Side-chain swaps in a minibinder against RimP

The target is ribosome maturation factor RimP from Gemmatimonadota.

Target sequence: MPLDPLLDAIRTQVAELGFELADLRRVGTEQRPILQVRIDRPDSRPGHGVTADDCGTVSRSLERYLETAGLVGPRYVLEVSSPGIERPLRWPEHWRRFVGHQARIRSPALPGHPVVDIVAVPDDAHVIVRLPDGSETGLELARIREAMLAVDWKRTVKAEGKRDGRKQGG

Starting binder: RERRIVIALLDEQGRSVAFAFVKVFSDAEALALLRRLKREFGPKIKARLFEPLNLPSGDSYEIREDDPRYRFLAAIDD

Co-folded model of the target and the binder:
Amino acid sequence: MPLDPLLDAIRTQVAELGFELADLRRVGTEQRPILQVRIDRPDSRPGHGVTADDCGTVSRSLERYLETAGLVGPRYVLEVSSPGIERPLRWPEHWRRFVGHQARIRSPALPGHPVVDIVAVPDDAHVIVRLPDGSETGLELARIREAMLAVDWKRTVKAEGKRDGRKQGG
Amino acid sequence: RERRIVIALLDEQGRSVAFAFVKVFSDAEALALLRRLKREFGPKIKARLFEPLNLPSGDSYEIREDDPRYRFLAAIDD
Repeated sequence: MPLDPLLDAIRTQVAELGFELADLRRVGTEQRPILQVRIDRPDSRPGHGVTADDCGTVSRSLERYLETAGLVGPRYVLEVSSPGIERPLRWPEHWRRFVGHQARIRSPALPGHPVVDIVAVPDDAHVIVRLPDGSETGLELARIREAMLAVDWKRTVKAEGKRDGRKQGG
Repeated sequence: RERRIVIALLDEQGRSVAFAFVKVFSDAEALALLRRLKREFGPKIKARLFEPLNLPSGDSYEIREDDPRYRFLAAIDD
């Protein structure tokens, strides 16, 4: 929904409060929509991310803005949350932010839902990824059906308990 | 009457891994949301439901059940 006025308004308000819009979904019914807003901190890292107070601050500010601007009806549910374990990658700025990280991708251009390395974002329409076999390929962002920042369990385990190759022979 | 709630999702060590601040219209909606988020995050995630109190803003990354900034309402551990 790149040109949705609601999306533009919410992204702007979240940015003005010093946060990044990580995801926006509108579900529910026309008479009682549910706005699901996921926010992130620009400097977030494991153990140091969005707090409950952050969500509350954003929720109160968004509620006031949306109602004053007439962008919502009288009955709506507003959910403001941290991005969770699997942070969505929706827009080019997300992909640019997480170059060097891993993502799980669902795309018609790739078999299954592989975990890939994010290598580069050459423009606002493409991302270069490294597949599990080591090859690199370009993907059109518009054709990616779903993408989420992957938790680097292998790198975490590797750093804490790296093992040599003797186990493979045994 | 509308209510504002906070749901904290905790890992097995009791560390907060996610939060949701939600406007709901009944206790039933709050409990349904608690169950939904618990289910979405998976079987190893604990979920806690709180009502925020009128406290000054601050970093609330760790919310315990006895936190004076919140009133504990419900939990789902498994």

Every structure and outcome here is a computed prediction, and none has been measured at the bench.

The first candidate makes the binder swap F19->Y and is predicted to bind about as well as the start. On the binder's second strand, either ring lies against target T51 and A52 while the backbone hydrogen bonds to target S82. The added hydroxyl finds no new partner, and the start remains the running best.

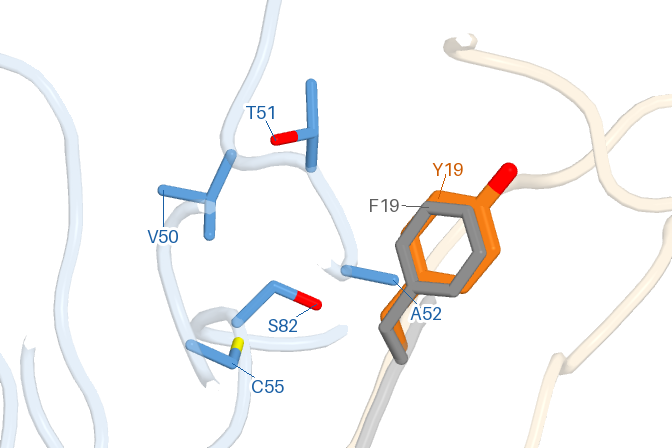
F19->Y beside target T51, A52 and S82, with the old side chain in gray, the new one in orange and target residues in blue. Throughout, dashed lines are the polar contacts of just the one model drawn; a bond that most other predictions lack is treated as absent in the text.

Pairing K23->M with F41->W leaves predicted binding about level. Binder K23, on the second strand, forms salt bridges with target E63 and E67, while F41, on the first helix, touches target G84 and I85. Methionine cannot keep those bridges, but neither new side chain is placed reliably, so the lack of a penalty goes unexplained. Neither swap is kept.

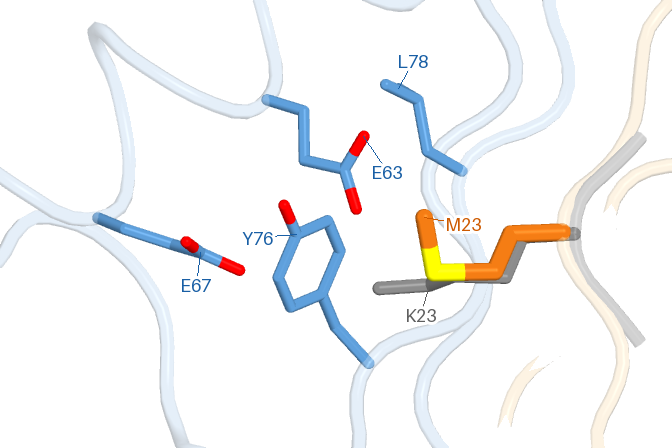
K23->M with target E63, E67, Y76 and L78.

A candidate with F25->M and R36->L is predicted to bind worse and is dropped. Binder F25 sits in a loop against target R75 and V77, and R36 reaches from the first helix to pair with target E79. Losing that charge pair is a plausible cost, though the new geometry is uncertain and either swap could be responsible.

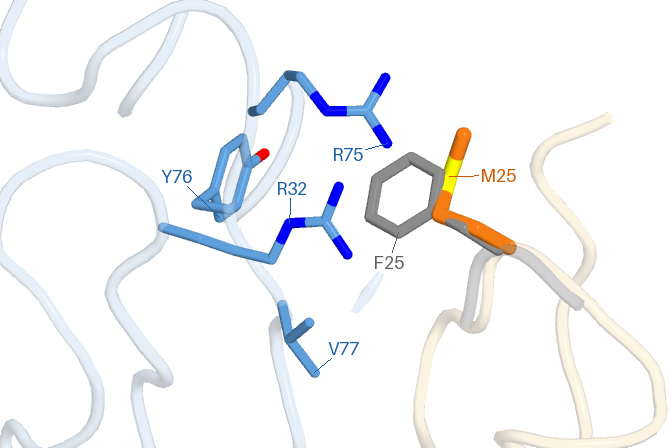
F25->M laid onto the earlier design's pose, near target R32, R75 and V77.

Combining F19->Y with Y61->V also gives worse predicted binding, so the start stays. Since F19->Y alone is neutral, suspicion falls on binder Y61, a loop residue resting on target G49 and T51. Valine may be too short to cover that patch, although its position is unresolved.

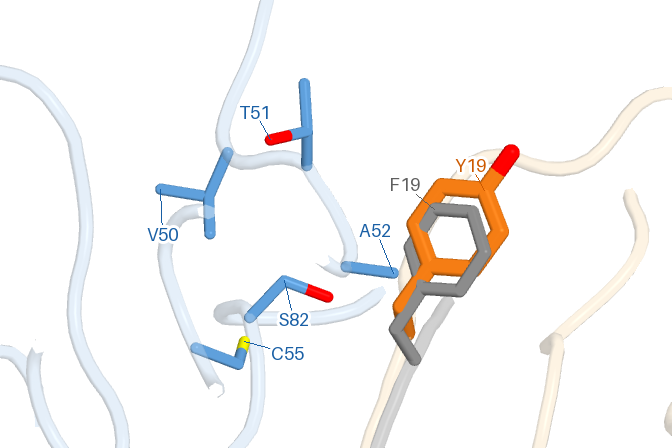
F19->Y among target V50, T51, A52, C55 and S82.

With F19->M alone, the candidate is predicted to bind much like the running best and is not adopted. The methionine cannot be located with confidence. Still, phenylalanine, tyrosine and methionine fare alike, which suggests that a sizeable, mostly nonpolar side chain is enough beside target T51 and A52.

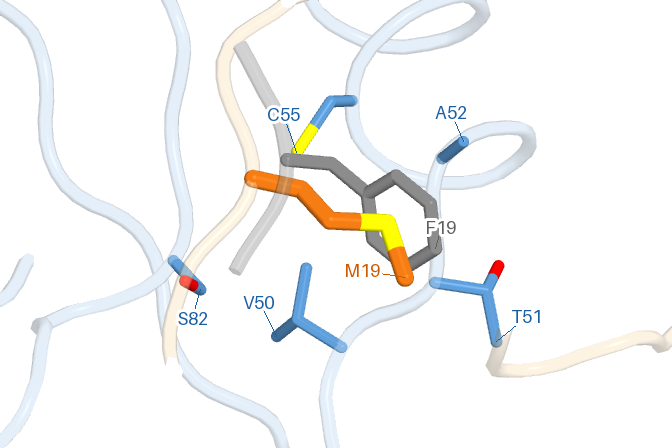
F19->M next to target T51, A52 and S82.

The double swap F21->I and K23->T is predicted to bind worse and is set aside. Both original residues pair the binder's second strand with the target backbone, at V80 and L78, and the F21 ring meets target C55, G56 and S59. Beta-branched residues generally suit strands, but threonine gives up the salt bridges to target E63 and E67. Without a dependable pose, and with an earlier loss of that lysine tolerated, the cause stays open.

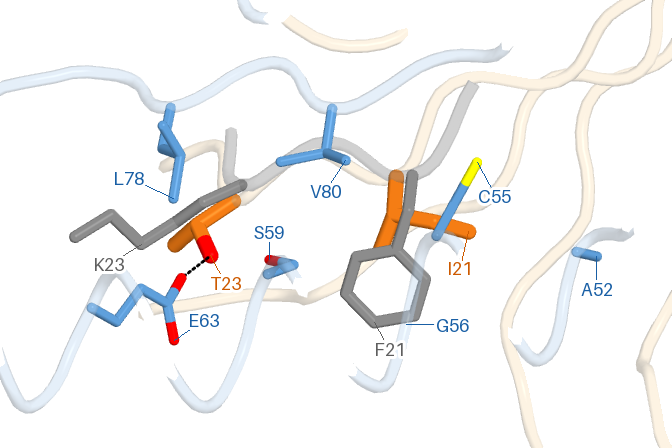
F21->I and K23->T with target C55, G56, S59, E63, L78 and V80.

A18->T makes no real difference to predicted binding and is not kept. Binder A18, on the second strand, only grazes target S82, so there may be little to disturb. Where the threonine would sit is unclear.

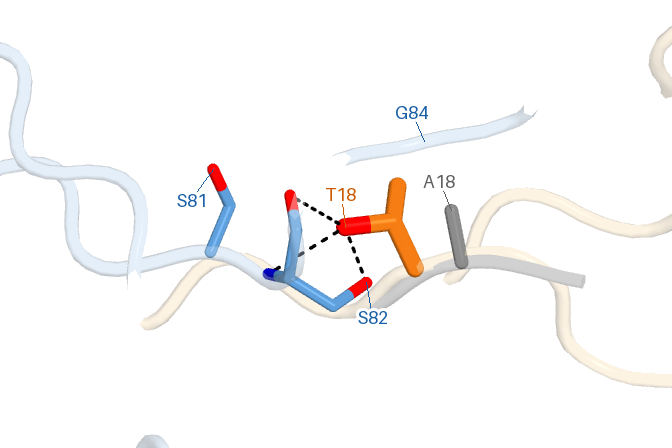
A18->T near target S81, S82 and G84.

The candidate carrying F25->E is predicted to bind better. In this binder loop, phenylalanine leans on target R75 and V77, whereas glutamate lies against target R32 and forms salt bridges with both R32 and R75. An acid appears to suit these arginines more than a neutral ring does, even though binder K23 loses its contact with target Y76. This becomes the running best.

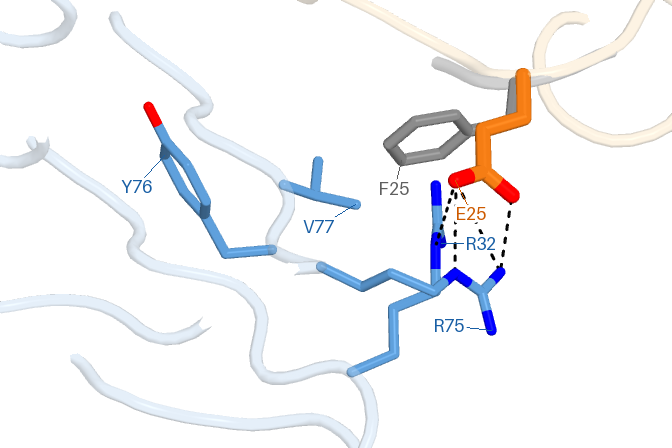
F25->E with target R32, R75, Y76 and V77.

Adding A18->G and S57->P improves predicted binding again, and both carry forward. Binder position 18 remains marginal, with glycine just brushing target S82. In a binder loop, S57 hardly reaches target D53, while proline settles against it. Proline also restricts the backbone and might steady the loop, but the two swaps are not tested apart, so neither can claim the gain.

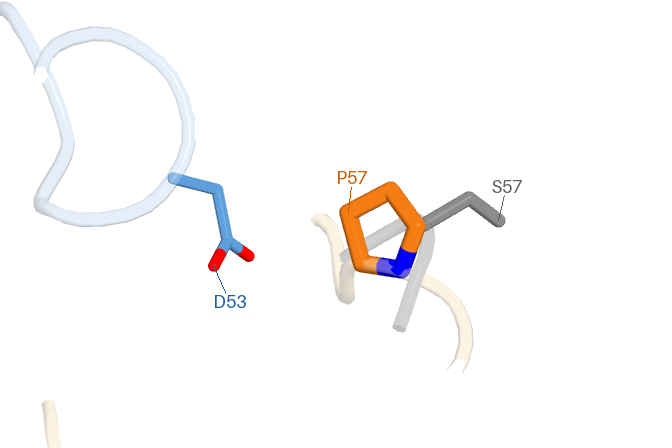
S57->P beside target D53.

With Q13->N and F21->D together, the candidate is predicted to bind far better and becomes the running best. Binder loop position 13 has no lasting target contact in either form. At binder position 21, aspartate retains the contacts with target C55, G56 and S59 and the backbone bond to V80, and adds a hydrogen bond to S59. Binder R4 now also hydrogen bonds to that serine, and K23 lies against target E63, while binder F41 loses touch with target I85.

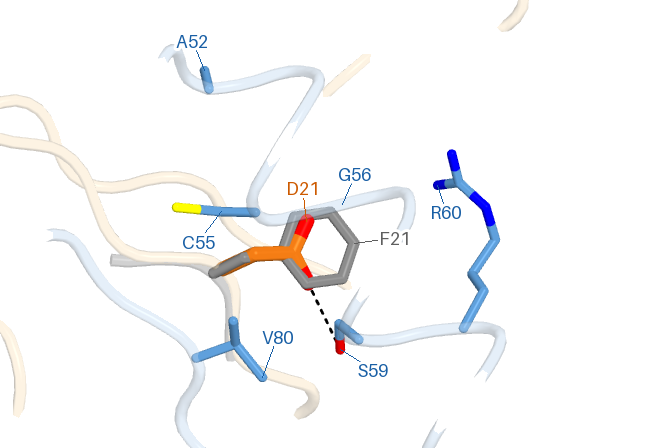
F21->D with target C55, G56, S59, R60 and V80.

The reverse swap D21->F is predicted to bind far worse, so aspartate stays. Target S59 loses its hydrogen bonds from binder positions 21 and 4, and binder K23 no longer nestles against target E63. This isolates position 21 as a major contributor. A likely reading is that a small hydrogen bond acceptor fits against the target helix and lets its neighbours close in, while a bulky ring covers the same residues without satisfying the serine.

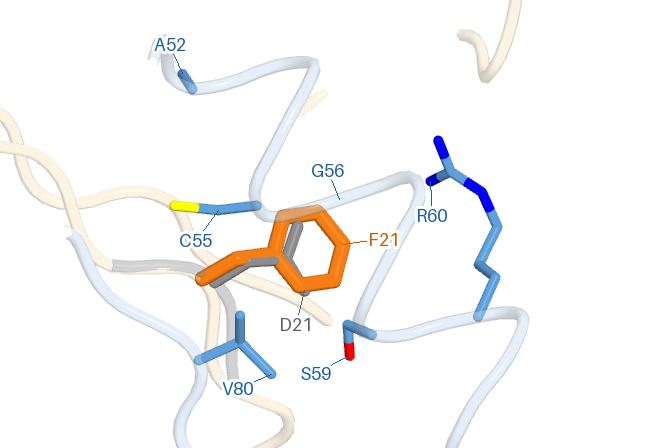
D21->F with target C55, G56, S59, R60 and V80.

L33->A yields a candidate that is predicted to bind better and takes over as the running best. On the binder's first helix, leucine only skims target I34 and E79, and alanine makes no consistent contact, so the benefit is probably indirect. Binder R36 now rests on target I34, and K23 regains its backbone bond to target L78. Trimming the side chain may let the surfaces seat more closely, even though binder E2 again approaches the like-charged target E63.

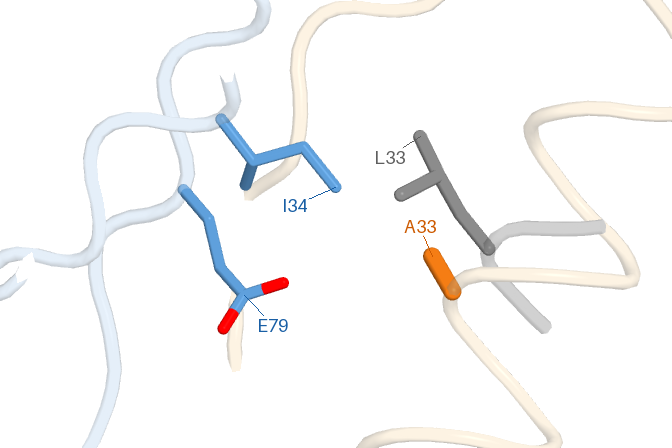
L33->A near target I34 and E79.

The charge reversal R4->E is predicted to bind about the same. On the binder's first strand, arginine hydrogen bonds to target S59, touches R60 and pairs with E63. Glutamate pairs with target R60 instead, and binder K23 picks up a hydrogen bond to target S59. This target helix offers both charges, which may explain the even trade. R4 is retained.

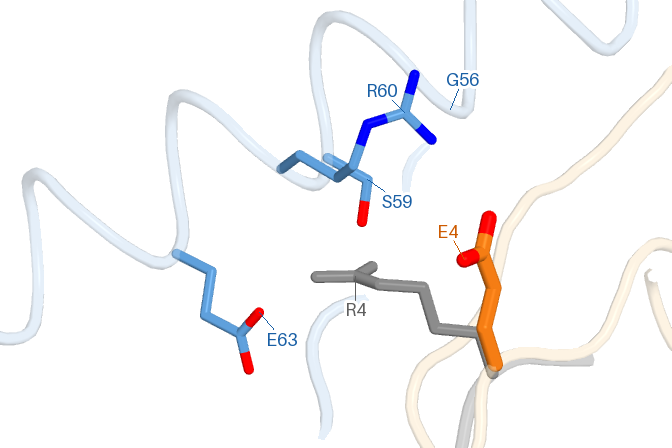
R4->E facing target G56, S59, R60 and E63.

A candidate combining A20->F and E25->L is predicted to bind far worse and is rejected. At binder position 25, leucine forfeits the salt bridge to target R32 and finds no stable substitute. On the second strand, A20 touches target S81, and phenylalanine spreads onto E79 as well. The binder helix loses contacts from R36, L37 and E40 to target I34, E79 and Q36 respectively, although binder Y70 gains a hydrogen bond to target D53. The ring may be crowding the helix away, but its share of the damage cannot be separated from the lost charge.

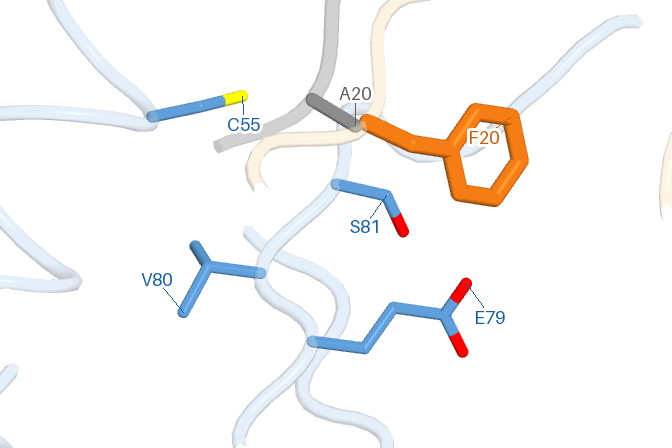
A20->F with target C55, E79, V80 and S81.

N13->Q leaves predicted binding essentially unchanged, and N13 stays. Neither amide holds on to the target from this binder loop, which supports the view that Q13->N is a passenger alongside F21->D.

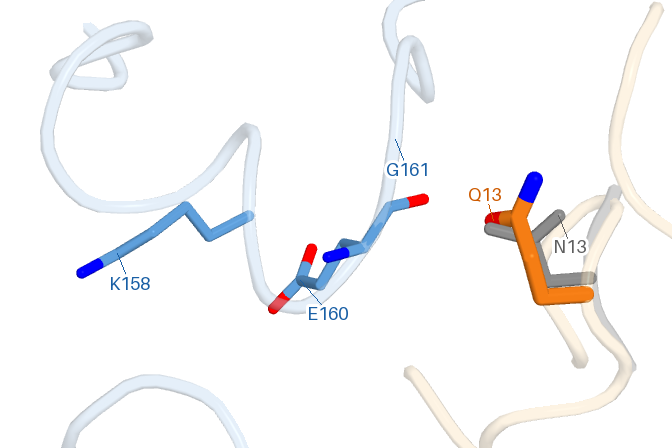
N13->Q with target K158, E160 and G161.

The overall best carries Q13->N, A18->G, F21->D, F25->E, L33->A and S57->P, and is predicted to bind far better than the start, with a confidently modelled interface.

Final binder: RERRIVIALLDENGRSVGFADVKVESDAEALAALRRLKREFGPKIKARLFEPLNLPPGDSYEIREDDPRYRFLAAIDD

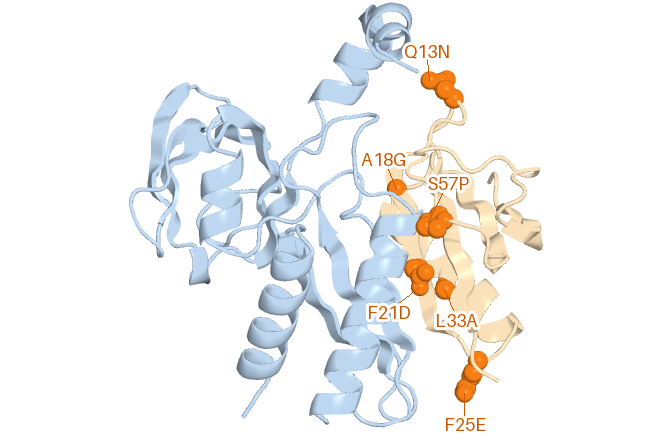
The whole final complex, with the target in pale blue, the binder in pale orange and side chains that differ from the start as orange spheres.

The predictions favor a binder strand whose positions 19, 21 and 23 make backbone hydrogen bonds to target S82, V80 and L78. The strongest isolated preference is for aspartate at binder position 21, small and able to hydrogen bond to target S59. Binder position 19 accepts phenylalanine, tyrosine or methionine, and position 4 works with arginine or glutamate.

Around that strand, the favored design matches charges: binder E25 with target R32, binder K23 with target E63 and E67, and binder R36 with target E79. Of these, only E25 is supported by a single swap. The predictions also favor a small residue at binder position 33, probably a large ring at 61 over target G49 and T51, and binder G18 and P57 as a pair.

The clearest thing to avoid is phenylalanine at binder position 21. Evidence from paired swaps also argues against bulk at 20 with loss of the acid at 25, isoleucine at 21 with threonine at 23, and methionine at 25 with leucine at 36.